Q: The target is a YbbR-like domain-containing protein from a Deltaproteobacteria bacterium.

Target sequence: MEVVVTFEEEQITRQFEQVEVRAKDFKGAYTVSPQSVAIRLSGPKSMVEKLRLTLENVYLNLKGMSAGEHSVALLFNLPPEVKVLEQKPQRFRVRITKPSE

Starting antibody Fv, numbered sequentially along each chain: VH: EVQLVESGGGLVQPGGSLRLSCAASGFTFNNGSMHWVRQAPGKGLEWVASIYPRIGKTSYADSVKGRFTISADTSKNTAYLQMNSLRAEDTAVYYCARSPEYVGENSGGDDAFAYWGQGTLVTVSS VL: DIQMTQSPSSLSASVGDRVTITCRASQSILDVLAWYQQKPGKAPKLLIYSASSLQSGVPSRFSGSRSGTDFTLTISSLQPEDFATYYCQQYEDLFTFGQGTKVEIK

Predicted structure:
């Protein structure tokens, strides 16, 4: 008979109302609309309580896109224990005026 | 080859609960999104819920929000739909659907539903 | 809340006919629209994504186009296997299907 004991940290939820939306590692010229996103996250208190969402965590990938207008999805880089409960809006209108090399 | 197999449908009384499963194979489970779509008898398609297993993002149609919960078990390549407080209008064939595999690193945006299961019938009736 | 208005609800056509089905979005969705085919008792099948891109394995007689918020699915020469119900779907903001267009044999 095997007994497995697991310990889990308290889970908390945080709302981020106006997270700036920018392209990561893009050397071209562009505009984005809207310029921010509302996000609700949950996860272990130690990871979420003081979390700041920066360009390393929430971004757009415009690599390889031509000049013109695009509907672009938001990308996340978060620890696997952190879940995205809500995101508003889902996609962003990006106008690329100078593509990246 | 990509395969999606739903299970867990059946007959349930109003106010009851049911859990649907969608077993997936033929792709890297976290490298795409999973969706539930339902179709009432003689009616059109209605999106129900979505999950993005890589980031745990979930979203729900207003008609099911607060009653249904979508989840995934990556180790079993399976998505689930927990349906609580069922109503007669929830009667439908429930399809599991999936996006194409992501191209490139961290490309986790919404996409069209490229793969579909065969559906499982849920009947909510006294 | 993006709504998709699909027309017609049904149509009758003969083998060889050119068939056109339309969807209108309640707001701009750029080209973020898909078309699906569903035969009775079967799951839907993706035909077109990104408004005009043909899914792998779909015959070239199917095509999609966009003009502003109006989207069109065209079958250039209807075949016996094309009698089915067709749905559009926006995926710009969550997901919304049109109500469907049933294509019947005349």
């Amino acid at each position: 008979m095997e007994v497995v004991v697991t310990f889990e940290e308290e889970q908390i939820t945080r709302q981020f109302e106006q997270v700036e939306v920018r392209a990561k590692d893009f050397k071209g010229a562009y505009t984005v609309s809207p310029q921010s996103v509302a996000i609700r996250l949950s996860g272990p208190k130690s990871m979420v309580e003081k979390l700041r969402l920066t360009l390393e965590n929430v971004y757009l990938n415009l690599k390889g896109m031509s000049a013109g207008e695009h509907s672009v999805a938001l990308l996340f880089n978060l620890p696997p224990e952190v879940k995205v409960l809500e995101q508003k809006p889902q996609r962003f209108r990006v106008r690329i005026t100078k593509p990246s090399e | 080859e990509v395969q999606l197999v739903e299970s867990g449908g059946g007959l349930v009384q109003p106010g009851g609960s049911l859990r649907l499963s969608c077993a997936a194979s033929g792709f890297t489970f976290n490298n795409g999104s999973m969706h539930w779509v339902r179709q009432a008898p003689g009616k059109g398609l209605e999106w129900v819920a979505s999950i993005y297993p890589r980031i745990g993002k979930t979203s729900y149609a207003d008609s099911v929000k607060g009653r249904f919960t979508i989840s995934a078990d990556t180790s079993k390549n399976t998505a689930y739909l927990q349906m609580n407080s069922l109503r007669a209008e929830d009667t439908a064939v429930y399809y599991c659907a999936r996006s194409p595999e992501y191209v490139g690193e961290n490309s986790g945006g919404d996409d069209a539903f490229a793969y579909w299961g065969q559906g499982t019938l849920v009947t909510v009736s006294s | 809340d993006i709504q998709m208005t699909q027309s017609p609800s049904s149509l009758s056509a003969s083998v060889g006919d050119r068939v056109t089905i339309t969807c209108r979005a309640s707001q701009s969705i750029l080209d973020v629209l898909a078309w699906y085919q569903q035969k009775p008792g079967k799951a839907p099948k993706l035909l077109i994504y990104s408004a005009s891109s043909l899914q792998s394995g779909v015959p070239s007689r199917f095509s999609g186009s966009r003009s502003g918020t109006d989207f069109t699915l065209t079958i250039s020469s209807l075949q016996p296997e094309d009698f089915a119900t067709y749905y559009c779907q926006q995926y710009e903001d969550l997901f919304t299907f049109g109500q469907g267009t049933k294509v019947e044999i005349k």

A: The structures and outcomes discussed here are computed by a structural model, so they are plausible but have not been measured.

Q: Round one is heavy-chain N106G, in CDR-H3, where Asn106 only grazes target Leu75. What happens?

A: It ranks far worse, and no reliable binding pose emerges. So faint a contact does not explain the drop, though glycine may loosen the loop in this setting.

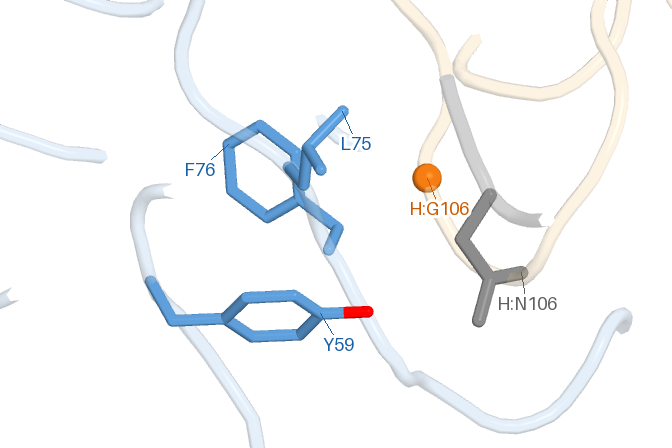
Heavy-chain N106G near target Tyr59, Leu75 and Phe76, with the old side chain gray, the new one orange and target residues blue. Only one of the repeated predictions is pictured each time, with dashes for its possible hydrogen bonds; the discussion ignores those that don't recur across predictions.

Q: Light-chain Ser28, in CDR-L1, hydrogen-bonds to target Arg93. How does S28W fare?

A: Far worse than the parent sequence, with no dependable placement on the target. Tryptophan lacks serine's hydroxyl and is probably too bulky beside the arginine.

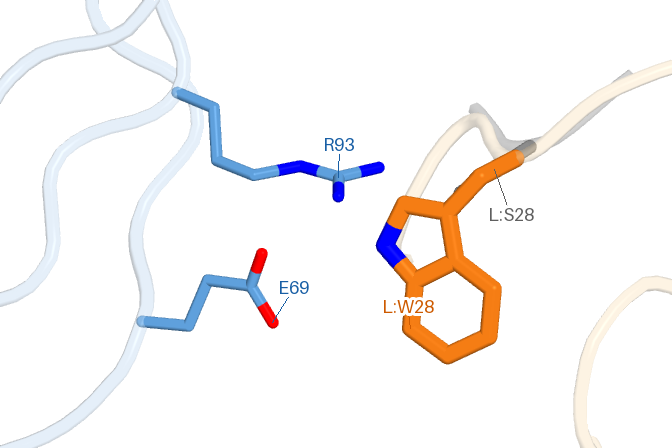
Light-chain S28W with target Glu69 and Arg93.

Q: What about heavy-chain N106G and S107D together with light-chain I29L? Asn106 and Ser107 brush target Leu75, and Ile29 brushes target Arg93.

A: The trio ranks far worse and yields no convincing complex. N106G fares as badly alone, so this says little about the other two.

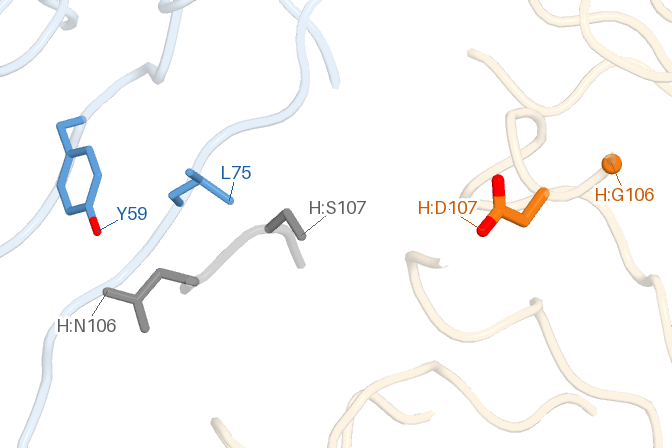
Heavy-chain N106G and S107D overlaid on the parent's pose, near target Tyr59 and Leu75.

Q: And light-chain I29L alone, at that CDR-L1 position on the fringe of target Arg93?

A: It ranks better and becomes the parent sequence. Leu29 makes no lasting target contact, but heavy-chain Glu105 now packs against target Tyr59 and hydrogen-bonds to it. The benefit seems indirect, perhaps a shift in how the loops sit.

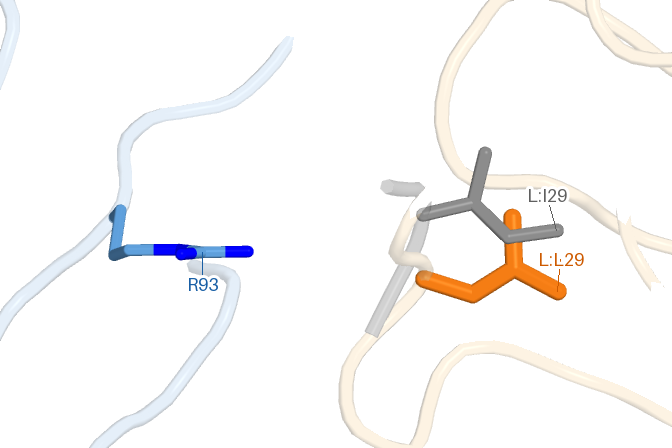
Light-chain I29L beside target Arg93.

Q: In CDR-H2, heavy-chain Lys57 forms a backbone hydrogen bond with target Val84 and also bonds to target Gln87 and Gln90. What does K57Q do?

A: The design ranks far worse, and its position on the target becomes uncertain. Glutamine can hydrogen-bond too, but it is shorter and neutral, so lysine's reach and charged tip probably matter.

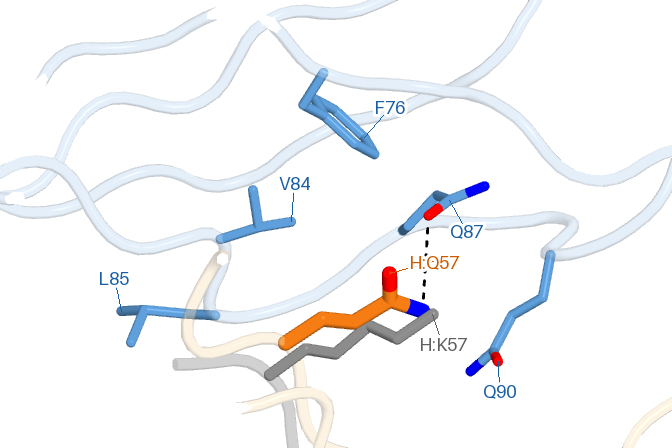
Heavy-chain K57Q among target Val84, Gln87 and Gln90.

Q: Light-chain Val32, in CDR-L1, rests against target Ser71 and Arg91. What comes of V32L?

A: It ranks worse. Leu32 keeps the Arg91 contact but loses Ser71. Hydrogen bonds from light-chain Glu92 to target Ser71 and from heavy-chain Asp110 to target Arg91 also disappear, while CDR-H2 gains contacts around target Val84 and Gln87. The longer side chain may nudge the antibody out of its fit.

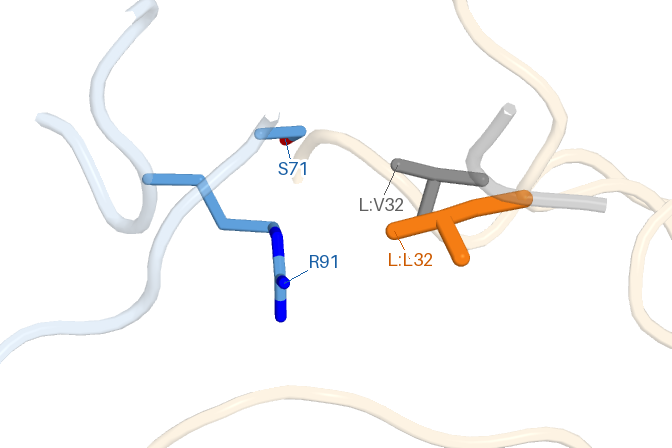
Light-chain V32L against target Ser71 and Arg91.

Q: The next round combines heavy-chain K57Q, S107L and G108E. Lys57 bonds to target Val84, Gln87 and Gln90, Ser107 skims target Ala73 through Leu75, and Gly108 shares a backbone hydrogen bond with target Leu74. The result?

A: This variant ranks far worse and has no trustworthy pose. Losing Lys57 could account for that by itself, so the CDR-H3 mutations cannot be judged separately.

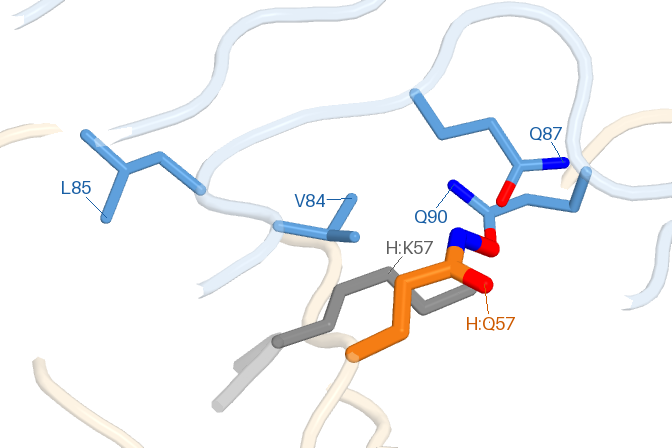
Heavy-chain K57Q with target Val84, Leu85, Gln87 and Gln90.

Q: Light-chain Glu92, in CDR-L3, hydrogen-bonds to target Ser71. How does E92R compare?

A: It ranks far worse, leaving the docking unresolved. In the starting design, Glu92 forms salt bridges with target Arg91 and Arg93, so another arginine there is likely to be repelled.

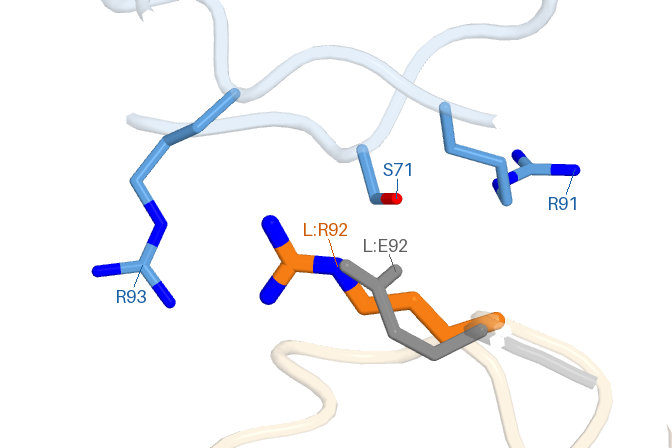
Light-chain E92R overlaid on the parent's pose, near target Ser71, Arg91 and Arg93.

Q: What if G108S replaces heavy-chain Gly108, whose backbone bonds to that of target Leu74?

A: The ranking is about the same, and the parent sequence stays. Ser108 hydrogen-bonds to the Leu74 backbone and lies against target Phe76, while heavy-chain Glu105 stops packing on target Tyr59. A small side chain seems to fit, with gains and losses roughly canceling.

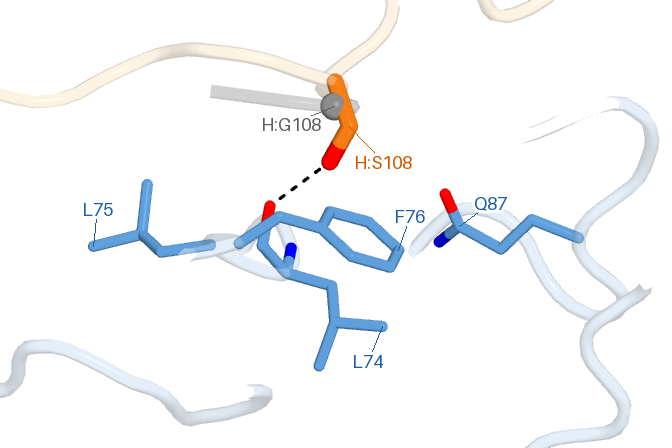
Heavy-chain G108S near target Leu74, Leu75 and Phe76.

Q: And G108N, at the same heavy-chain glycine bonded to target Leu74?

A: That one ranks worse. Asn108 bonds to target Gln87 instead, and heavy-chain Lys57 loses its bonds to target Gln87 and Val84. Heavy-chain Ile55 also leaves target Phe76. Light-chain Asp31 picks up target His70 and Ser71, but the larger asparagine appears to compete with Lys57 and unsettle CDR-H2.

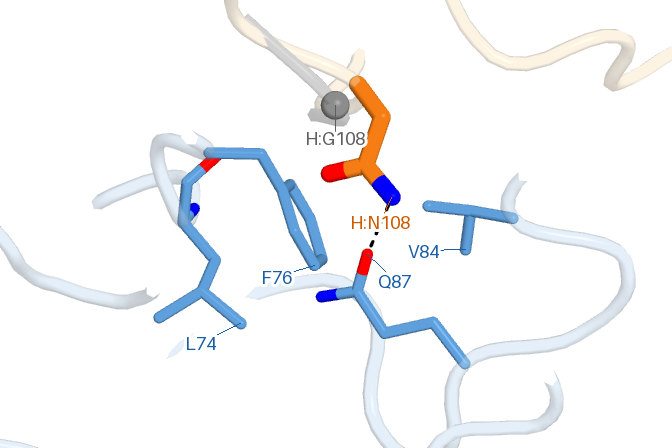
Heavy-chain G108N with target Leu74, Phe76, Val84 and Gln87.

Q: Now heavy-chain P53M joins light-chain S28E and L30Y. Pro53 is at the edge of target Lys83, Ser28 bonds to target Arg93, and Leu30 lies across target Glu69, His70, Ser71 and Arg93. How do they do?

A: Together they rank far worse, and no credible pose remains. Tyrosine might crowd Leu30's site, or losing proline might reshape CDR-H2, but the effects cannot be separated.

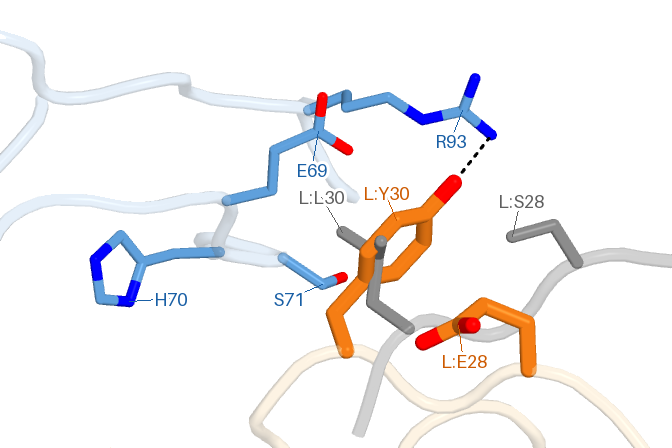
Light-chain L30Y and S28E beside target Glu69, His70, Ser71 and Arg93.

Q: Heavy-chain Gly56, in CDR-H2, makes only slight contact with target Lys83 and Val84. What follows from G56N?

A: The design ranks better, and the mutation is carried forward. Asn56 packs against Lys83 and forms a backbone hydrogen bond with Val84. Heavy-chain Thr58 also bonds to the Val84 backbone, while Ile55 and Lys57 give up their bonds to it. Asparagine tolerates many of the turn shapes glycine adopts, so it probably adds contact while letting the loop settle differently along this strand.

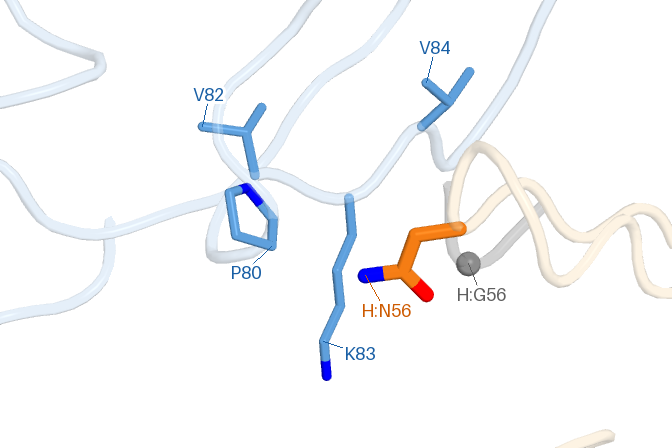
Heavy-chain G56N with target Pro80, Val82, Lys83 and Val84.

Q: Light-chain Leu30 sits on target His70, Ser71 and Arg93. How does L30D turn out?

A: It ranks far worse, without a well-defined complex. Although Arg93 offers an opposite charge, this spot seems to need leucine's nonpolar surface, and nearby target Glu69 may repel aspartate.

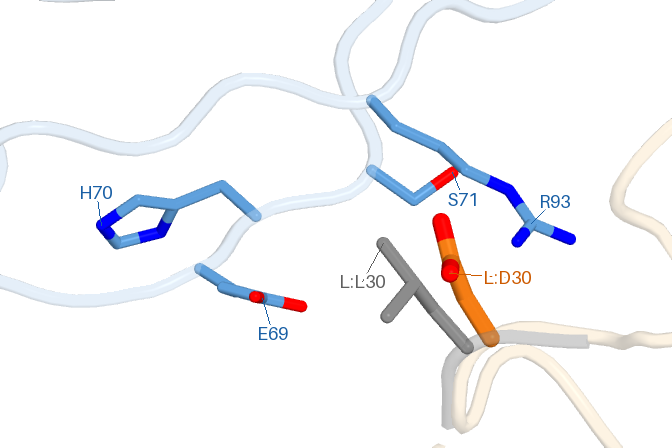
Light-chain L30D overlaid on the parent's pose, by target Glu69, His70, Ser71 and Arg93.

Q: Consider heavy-chain I55Y and N106G with light-chain Y91T. Ile55 packs against target Phe76. Asn106 now contacts target Asn61 and Met65 and bonds to the backbone of target Lys63, while Tyr91 just reaches target Arg91. What is the outcome?

A: The combination ranks better, and all three mutations enter the parent sequence. Tyr55 covers target Leu75 as well as Phe76, and the heavy-chain Gly108 backbone gains a hydrogen bond to target Arg91. Gly106 only grazes Leu75, and Thr91 remains marginal to Arg91. An aromatic ring plausibly suits that hydrophobic patch, but no single mutation can take the credit. Since N106G ranks far worse in the starting design, its effect evidently depends on the surrounding sequence.

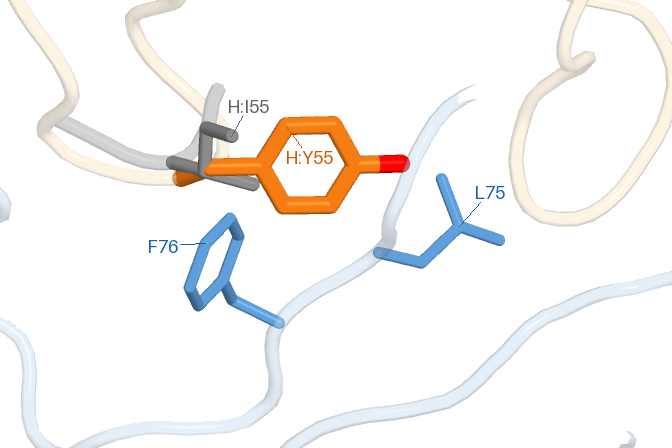
Heavy-chain I55Y against target Leu75 and Phe76.

Q: What about heavy-chain K57F with light-chain T91Y and L94D? Lys57 packs on target Val84 and bonds to target Gln87 and Gln90, Thr91 brushes target Arg91, and Leu94 leans on Gln90.

A: This set ranks far worse and cannot be placed reliably on the target. Phenylalanine cannot make lysine's side-chain hydrogen bonds, and aspartate removes leucine's nonpolar surface. Either loss could matter, as could the restored tyrosine.

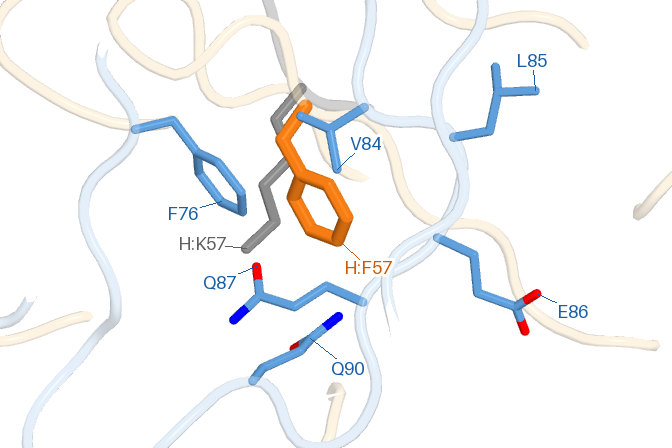
Heavy-chain K57F near target Phe76, Val84, Gln87 and Gln90.

Q: In the current parent sequence, light-chain Glu92 packs against target Arg91. What does E92D do?

A: It ranks far worse. Asp92 hydrogen-bonds to target Ser71 but no longer packs against Arg91. The charge is unchanged, so glutamate's extra length probably matters too.

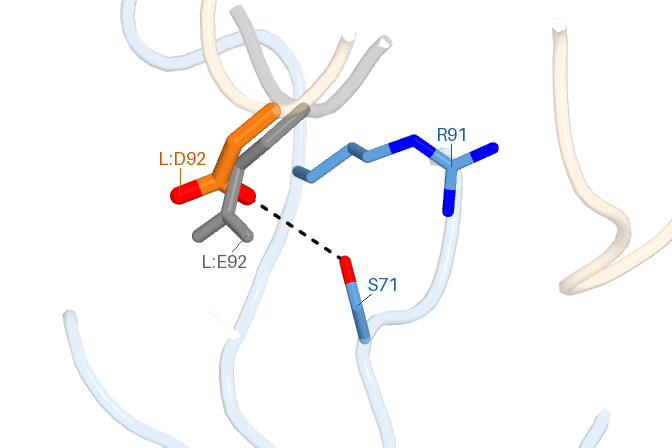
Light-chain E92D with target Ser71 and Arg91.

Q: Which design comes out best overall?

A: The one carrying heavy-chain I55Y, G56N and N106G with light-chain I29L and Y91T. It ranks far better than the start, and its interface is predicted with confidence.

Its sequence is: VH: EVQLVESGGGLVQPGGSLRLSCAASGFTFNNGSMHWVRQAPGKGLEWVASIYPRYNKTSYADSVKGRFTISADTSKNTAYLQMNSLRAEDTAVYYCARSPEYVGEGSGGDDAFAYWGQGTLVTVSS VL: DIQMTQSPSSLSASVGDRVTITCRASQSLLDVLAWYQQKPGKAPKLLIYSASSLQSGVPSRFSGSRSGTDFTLTISSLQPEDFATYYCQQTEDLFTFGQGTKVEIK

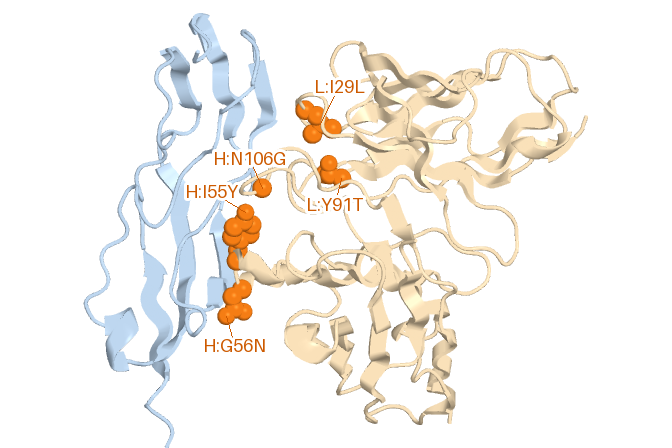
The final complex, with the target pale blue, the binder pale orange and side chains that differ from the start as orange spheres.

Q: What does this target want from a binder?

A: The predictions favor a grip on two areas. In the first, heavy-chain CDR-H2 meets the target's Val84 strand through backbone hydrogen bonds from Asn56 and Thr58. The small, polar Asn56 also bonds to the backbones of target Pro80 and Val82. Position 57 favors a long, positive lysine reaching target Gln87 and Gln90. Tyrosine at 55 covers target Leu75 and Phe76, though it appears only in combination with other mutations.

In the second, the light chain lies over target His70, Ser71, Gln90, Arg91 and Arg93. The predictions favor nonpolar side chains of modest size here, with leucine at 30 and valine at 32, plus a full-length glutamate at 92 against Arg91. Light-chain Leu94 adds packing on Gln90, and Leu29 seems to help indirectly. Heavy-chain position 108 does best small, as glycine or serine.

The changes the predictions disfavor are replacing heavy-chain Lys57, putting asparagine at heavy-chain 108, adding bulk at light-chain 28 or 32, placing an acid at light-chain 30, and shortening light-chain Glu92 or reversing its charge.